Mutating a helical minibinder against an EVE domain-containing protein

The target, an EVE domain-containing protein or one domain of it, has this sequence: MSFWLAKTEPNTFSYADLERLKKDMWDGVRNFTAAKHIKNMQPSDLILIYHSGKERAIVGVAEVTSDPYPDPTSSDSRFVTVDVIPCHRLHRPVTLREIKALPAFANWELVRQSRLSVMPVSESHWQLIMKLSAQP

The starting design, a 71-residue minibinder, has this one: SFYEYAVREGERYLRFLERKPRITRAEIRRLIRYADIFDEIVYLSEDAPELQRRYKEFMSRLTDLLEALEQ

Computed backbone of the complex, before any changes:
Amino acid sequence: MSFWLAKTEPNTFSYADLERLKKDMWDGVRNFTAAKHIKNMQPSDLILIYHSGKERAIVGVAEVTSDPYPDPTSSDSRFVTVDVIPCHRLHRPVTLREIKALPAFANWELVRQSRLSVMPVSESHWQLIMKLSAQP
Amino acid sequence: SFYEYAVREGERYLRFLERKPRITRAEIRRLIRYADIFDEIVYLSEDAPELQRRYKEFMSRLTDLLEALEQ
Repeated sequence: MSFWLAKTEPNTFSYADLERLKKDMWDGVRNFTAAKHIKNMQPSDLILIYHSGKERAIVGVAEVTSDPYPDPTSSDSRFVTVDVIPCHRLHRPVTLREIKALPAFANWELVRQSRLSVMPVSESHWQLIMKLSAQP
Repeated sequence: SFYEYAVREGERYLRFLERKPRITRAEIRRLIRYADIFDEIVYLSEDAPELQRRYKEFMSRLTDLLEALEQ
């Protein structure tokens, strides 16, 4: 079981939209580095859903429910997607600002590559994010 | 190789924009196109750790530039 983070602009597609739909395809990824990460996903992997734009925060957890497959919204078969379901919201959002304030995250792609939309989350980063979320 | 030429052009353009007092939306779009080309080159280049290091640095500096423009 691996951990990931995926970004979405909430005015286009929010965690609440995923909750309402119960299941969706994580389509529209057009960066090759992000596509490579999706290719490494497996069913039961967990994804932190990050709201970009003004919110800039991790808000919830989703679960991968399919193997990677070509993104049907793309004419280029090198781009891939997975199916996801919502799992649960974080106790509170964990903001990019507070993540950037912690040295433990200094080399993490969320901090270093603002244009990367899918990235791995180490077990230690996952645990720290969950700890932050449990704090008021 | 022509991959190396394309990568160097993007890196040079980034350095050029980093020194400008004002950056236009057209210039940002062009830099992003270089970033996309670099991303594809990394994807096509199997087992190229030096190229991956340059890409990570390029994307980190692009991130710094974009964040500075938001202020």

The site on the target is rich in basic side chains. One part, around Asn31, Phe32, Thr33, Lys39 and Arg78, meets the binder's second helix. The other, comprising Arg112 to Arg115 along with Arg56 and Lys100, mainly meets the third. All structures and outcomes here are computed rather than measured, each effect being judged by comparing predicted interfaces. Every mutant is made from and compared with the incumbent, the best design so far, which at first is the starting design.

The first mutant, Asp39Gln+Glu40Val in the second helix, is expected to be a weaker binder. In the incumbent, Asp39 hydrogen-bonds to the target's Asn31 and Thr33 and to the backbone of Phe32 and Thr33, while Glu40 rests against Phe32 and forms a salt bridge with Arg78. With both carboxylates gone, the binder cannot be placed reliably, and the loss cannot be assigned to either mutation alone.

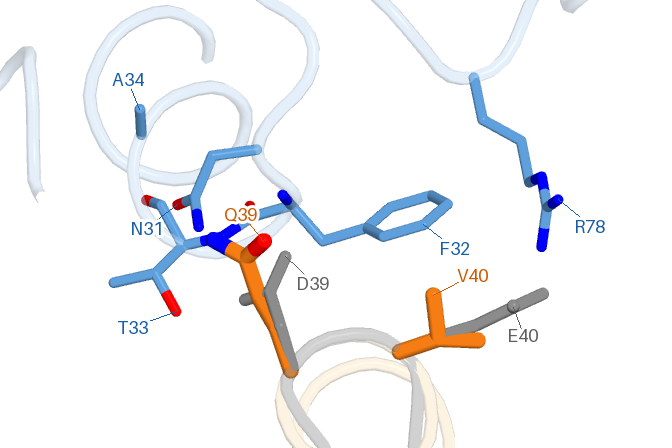
Asp39Gln+Glu40Val is overlaid on the incumbent's pose, with old side chains gray, new ones orange, and target residues, including Asn31, Phe32, Thr33 and Arg78, blue. Only one of the repeated predictions is pictured each time, with dashes for its possible hydrogen bonds; the discussion ignores those that don't recur across predictions.

Asp39Phe is predicted to weaken binding. A phenyl ring cannot accept the hydrogen bonds that aspartate does, and the target's nearby Phe32 apparently offers no adequate compensation. The mutant's position is too uncertain to reveal new contacts.

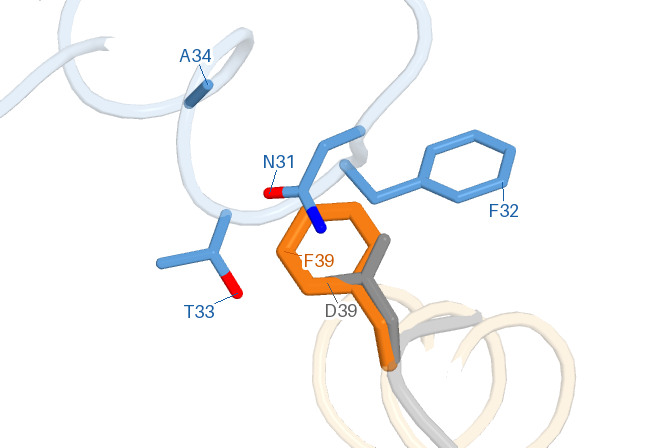
Asp39Phe is overlaid on the incumbent's pose beside target residues Asn31 to Ala34.

Asp39Arg also comes out behind in the prediction, again without a dependable binding mode. A long, positive side chain is probably a poor substitute for a short carboxylate nestled against the target's backbone.

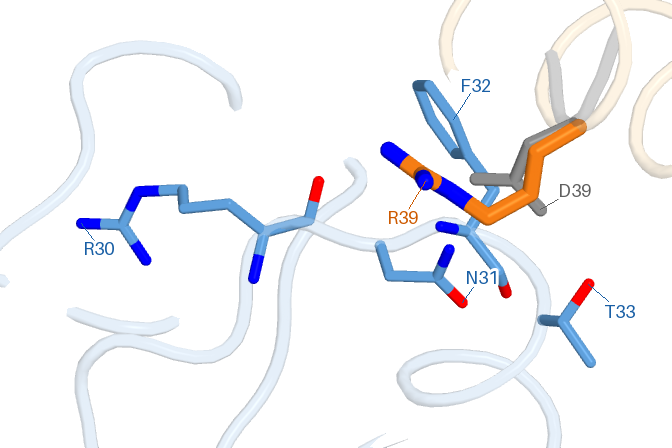
Asp39Arg is overlaid on the incumbent's pose beside target residues Arg30 to Thr33.

In the third helix, Met59Leu gives a poorer predicted binder. Methionine lies against the target's Gln113, whereas the leucine mutant has no trustworthy placement. The contacts do not explain why so conservative a change matters.

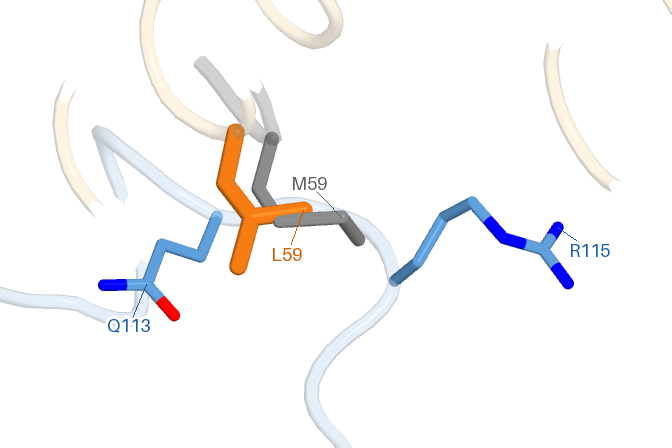
Met59Leu is shown with the target's Gln113 and Arg115.

Thr63Ser leaves predicted binding about the same and is not kept. Threonine, in the third helix, sits against the target's Arg112 and Ser114 and hydrogen-bonds to the backbone of both and to the Ser114 side chain. Serine retains only the bonds to Ser114, which suggests that the hydroxyl matters more than the methyl group.

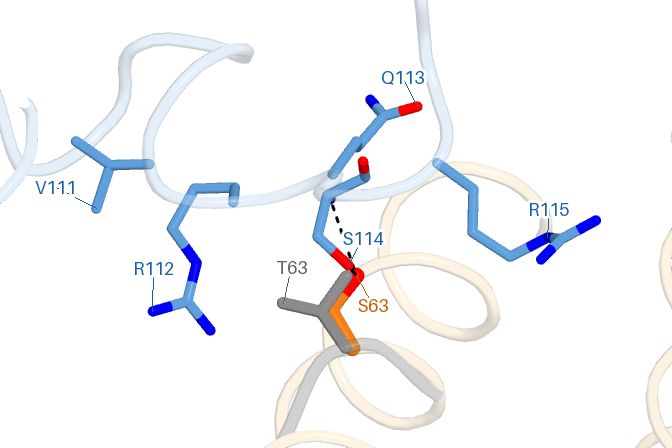
Thr63Ser is shown with target residues Val111 to Arg115.

Glu70Asp, near the end of the third helix, is expected to bind more weakly. Glutamate forms a salt bridge with the target's Arg56. Aspartate keeps the charge but is one methylene shorter, so reach may be the problem, although the modelled complex is too uncertain to confirm it.

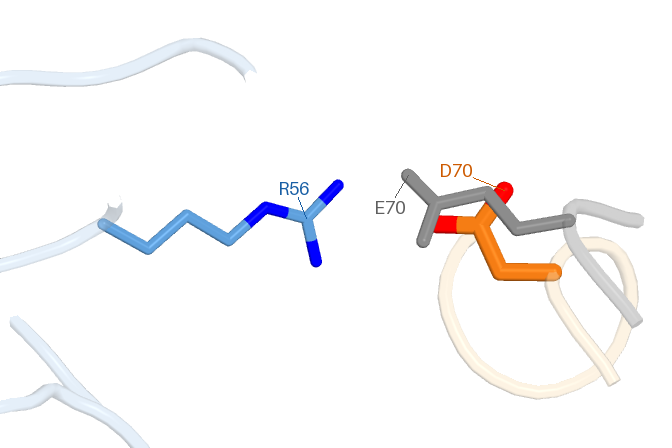
Glu70Asp is shown with the target's Arg56.

The binder mutation Lys56Thr is predicted to strengthen binding greatly, and this mutant becomes the incumbent. Lysine and threonine at this third-helix position both merely graze the target's Gln113, so direct contacts do not account for the gain. One possibility is that removing a positive charge eases the approach to a basic surface.

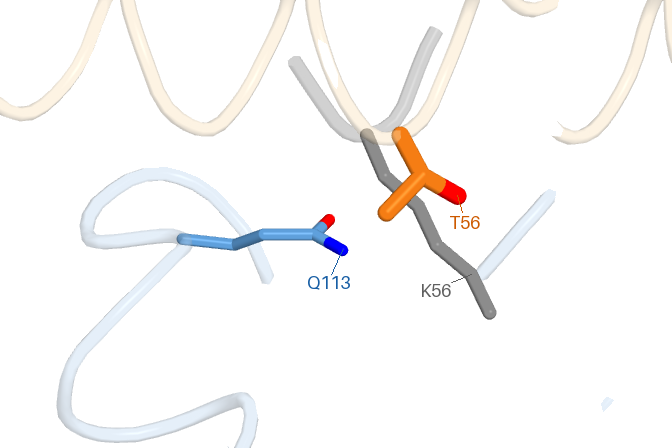
Lys56Thr is shown with the target's Gln113.

On this background, Ser60Arg comes out far behind in the prediction. Serine, one turn along the helix, hydrogen-bonds to the target's Arg112. The new arginine still touches that residue, but it loses the bond and brings positive charges close together, making repulsion a likely cause.

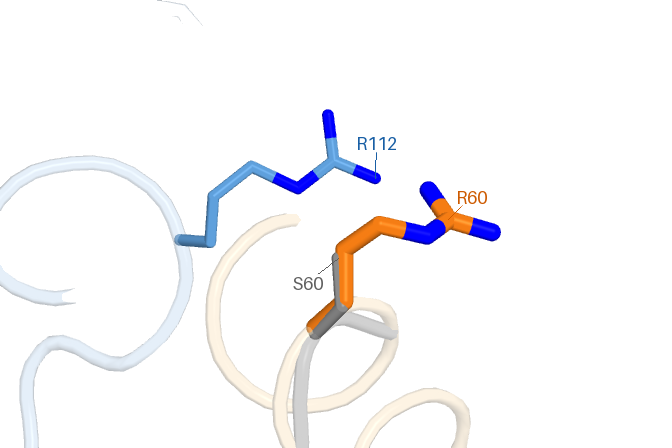
Ser60Arg is shown with the target's Arg112.

Met59Ala is about level with the incumbent in the prediction, so methionine stays. Alanine still contacts the target's Gln113, and a salt bridge appears between the binder's Asp36 and the target's Arg115. The bulk of methionine seems dispensable here, or else the new pairing offsets its loss.

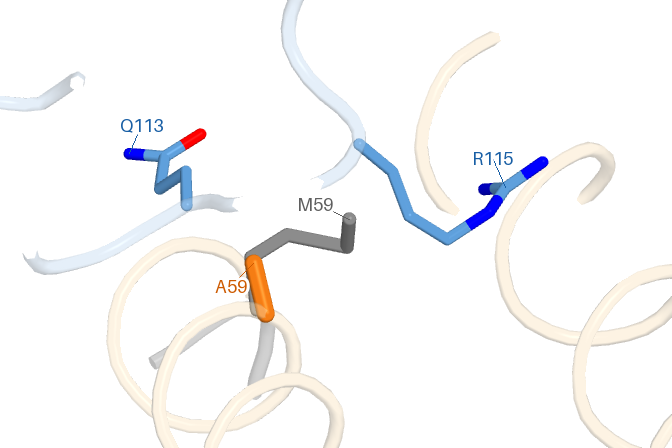
Met59Ala is shown with the target's Gln113 and Arg115.

Leu44Asp+Ser60Glu is expected to be a stronger binder, and both mutations join Lys56Thr in the incumbent. In the second helix, Leu44 only brushes the target's Arg78, whereas Asp44 forms a salt bridge with it. In the third, Glu60 lies along the target's Arg112 and replaces serine's hydrogen bond with a salt bridge. Each acid complements an arginine, but this mutant does not separate their contributions.

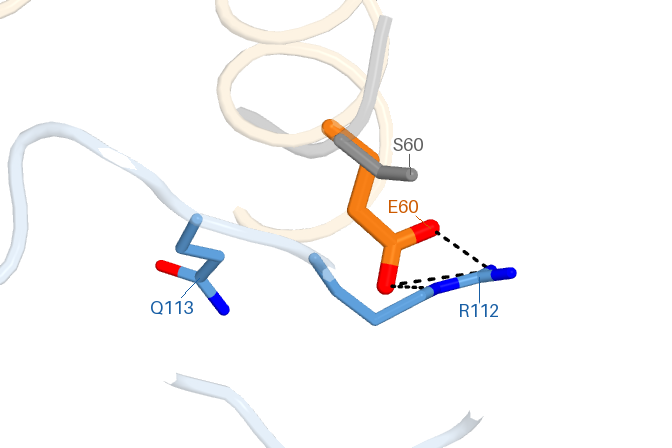
Ser60Glu, one mutation of the pair, is shown with the target's Arg112 and Gln113.

Thr63Ser, made in the new incumbent, again makes little difference to predicted binding and is not carried forward. This time serine preserves the hydrogen bonds to both Arg112 and Ser114 of the target. Only threonine's packing is lost, and it appears to contribute little.

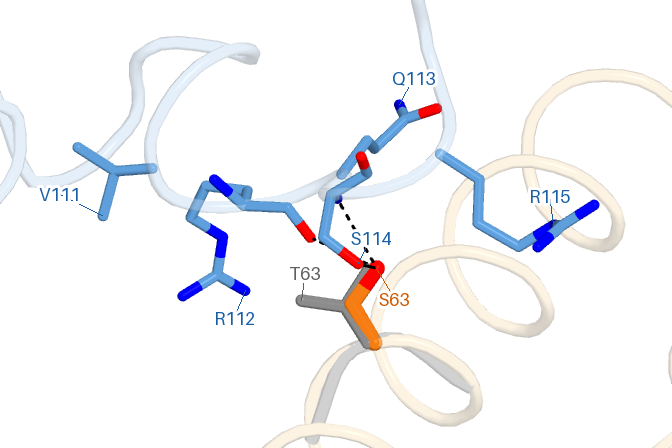
Thr63Ser is shown alongside the target segment from Val111 to Arg115.

Ile32Trp+Glu40Met, in the second helix, is a far poorer predicted binder. Tryptophan contacts the target's Arg115 as isoleucine does, and methionine stays against Phe32 but gives up the salt bridge with Arg78. The third helix suffers too: Thr63 loses a hydrogen bond to the target's Ser114, Leu66 its contact with Arg115, and Glu70 its salt bridge with Arg56. The bulky indole may displace that helix, but its effect cannot be separated from that of the lost charge.

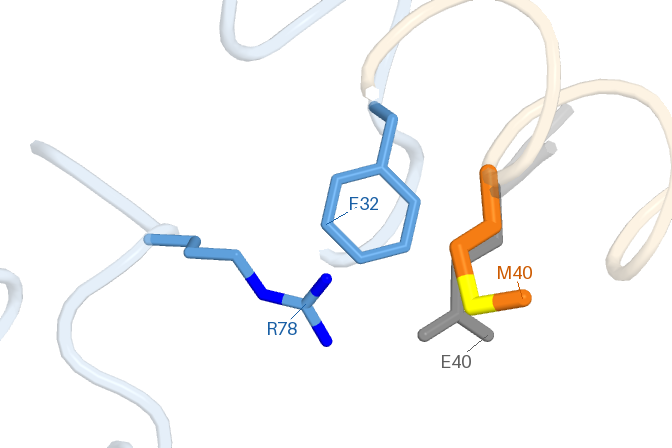
Glu40Met, one mutation of the pair, is shown with the target's Phe32 and Arg78.

Asp39Thr is predicted to weaken binding sharply, and no reliable arrangement of the complex emerges. Threonine is small and polar, yet its neutral, branched side chain presumably cannot reproduce aspartate's hydrogen bonds to the target's Asn31, Phe32 and Thr33. Together with the other replacements at this position, it points to a need for the carboxylate itself.

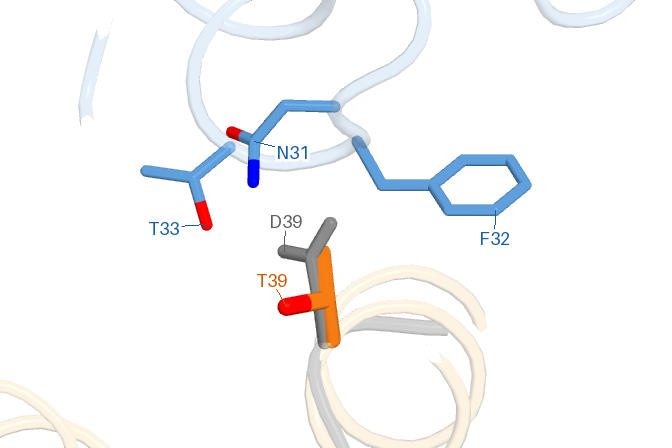
Asp39Thr is overlaid on the incumbent's pose beside the target's Asn31, Phe32 and Thr33.

Tyr43Gln is expected to be a much weaker binder. From the second helix, tyrosine leans on the target's Phe32 and Arg78 and hydrogen-bonds to Lys39. Glutamine can form hydrogen bonds but has neither the broad aromatic face nor the same reach, which may be why the mutant cannot be positioned with any certainty.

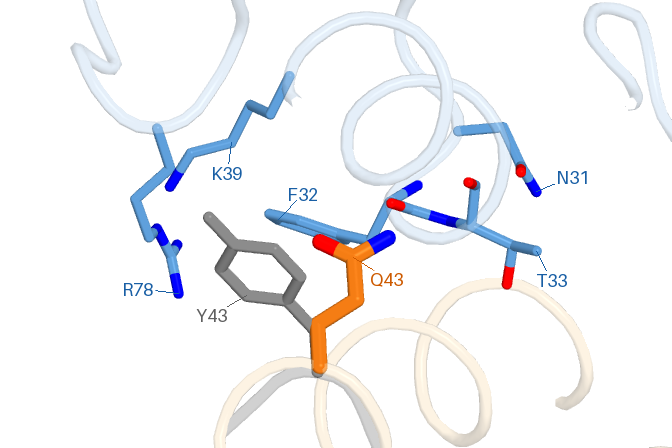
Tyr43Gln is overlaid on the incumbent's pose near the target's Phe32, Lys39 and Arg78.

Met59Glu comes out ahead in the prediction and is added to the incumbent. Glutamate maintains the contact with the target's Gln113 and adds a salt bridge with Arg115, which also pairs with the binder's Asp36. Because the Asp36 bridge appears with Met59Ala too, without a net benefit, the charge of Glu59 is the likelier source of the gain.

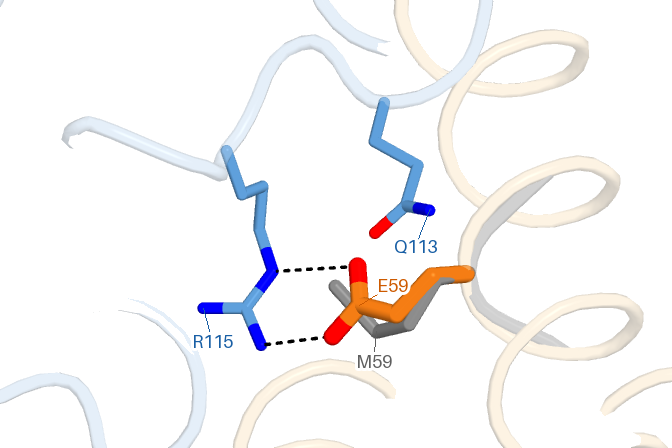
Met59Glu is shown with the target's Gln113 and Arg115.

Thr63Asp yields a poorer predicted binder. Aspartate remains against the target's Arg112 and Ser114 and keeps the hydrogen bonds to Ser114, but loses the bond to the Arg112 backbone. The binder's Leu62 also parts from Arg115, and its Glu70 from Arg56. Even on a basic surface, this position seems to prefer a small hydroxyl, which can donate a hydrogen bond as a carboxylate cannot.

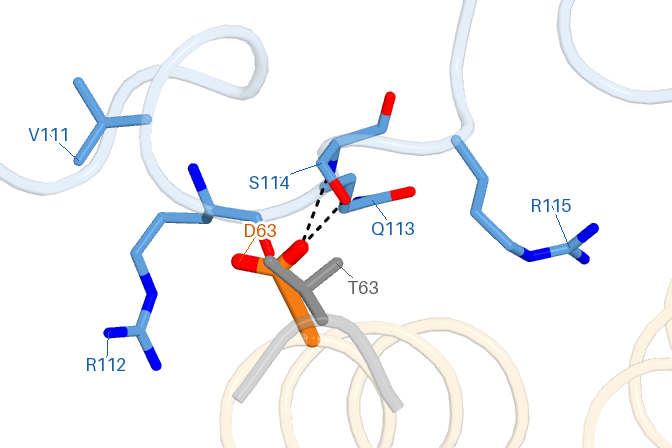
Thr63Asp is shown with target residues Val111 to Arg115.

Glu60Leu is predicted to weaken binding. Leucine keeps the contact with the target's Arg112 but cannot form the salt bridge. Along with the result for arginine here, this suggests that packing is not enough and that the charge at position 60 matters.

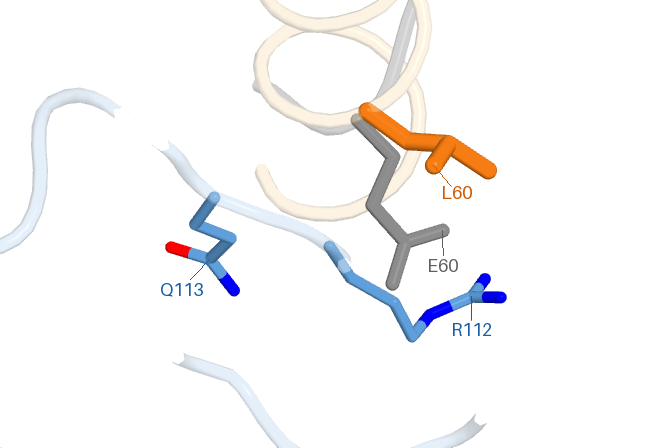
Glu60Leu is shown with the target's Arg112 and Gln113.

Tyr43Ala falls behind the incumbent in the prediction. Tyrosine in this background touches the target's Phe32, Lys36 and Arg78 and hydrogen-bonds to Lys39, while alanine reaches only Phe32. As with glutamine, the likely cost is the loss of a ring that spans this patch.

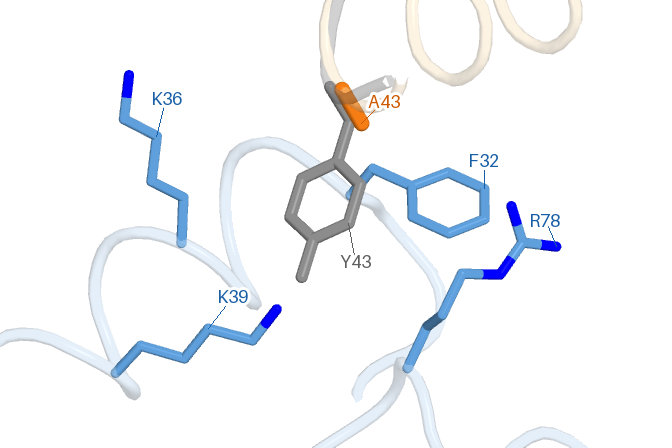
Tyr43Ala is shown with the target's Phe32, Lys36, Lys39 and Arg78.

The best design overall is therefore Leu44Asp+Lys56Thr+Met59Glu+Ser60Glu. Its interface is modelled with confidence, and it is expected to be a far stronger binder than the starting design. Its sequence is: SFYEYAVREGERYLRFLERKPRITRAEIRRLIRYADIFDEIVYDSEDAPELQRRYTEFEERLTDLLEALEQ

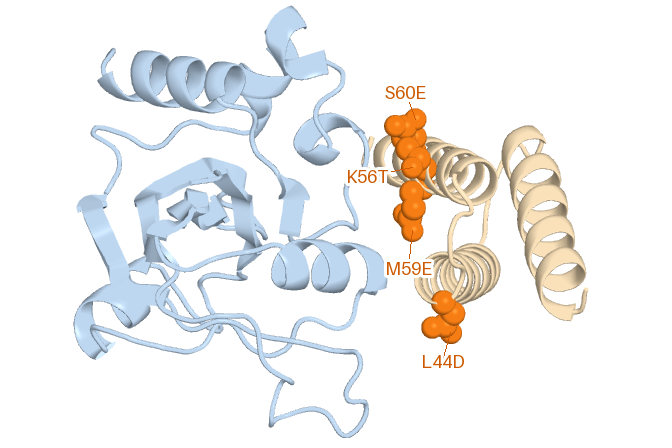
The final complex is shown with the target pale blue, the binder pale orange, and the side chains that differ from the start as orange spheres.

Against this target, the predictions favor an acidic binding face built around a few specific anchors. On the binder's second helix, these are Asp39, hydrogen-bonded to the target's Asn31 to Thr33, and Tyr43, spread across Phe32 and its basic neighbours. On the third, position 63 does best with threonine or serine beside the target's Ser114. Around them, the favored design pairs acids with the target's bases: Glu40 and Asp44 with Arg78, Asp36 and Glu59 with Arg115, Glu60 with Arg112, Glu67 with Lys100, and Glu70 with Arg56. The binder's Ile32, Leu62 and Leu66 give Arg115 a nonpolar surface to rest on, though not all of these contacts are tested individually.

The predictions also strongly favor threonine over lysine at binder position 56, on the rim of the interface. They disfavor replacing Asp39 or Tyr43, shortening Glu70, placing leucine at 59 or 60 or arginine at 60, and combining tryptophan at 32 with methionine at 40. Added negative charge is favored where it can reach a basic partner, but not in place of the hydroxyl that meets the target's backbone at position 63.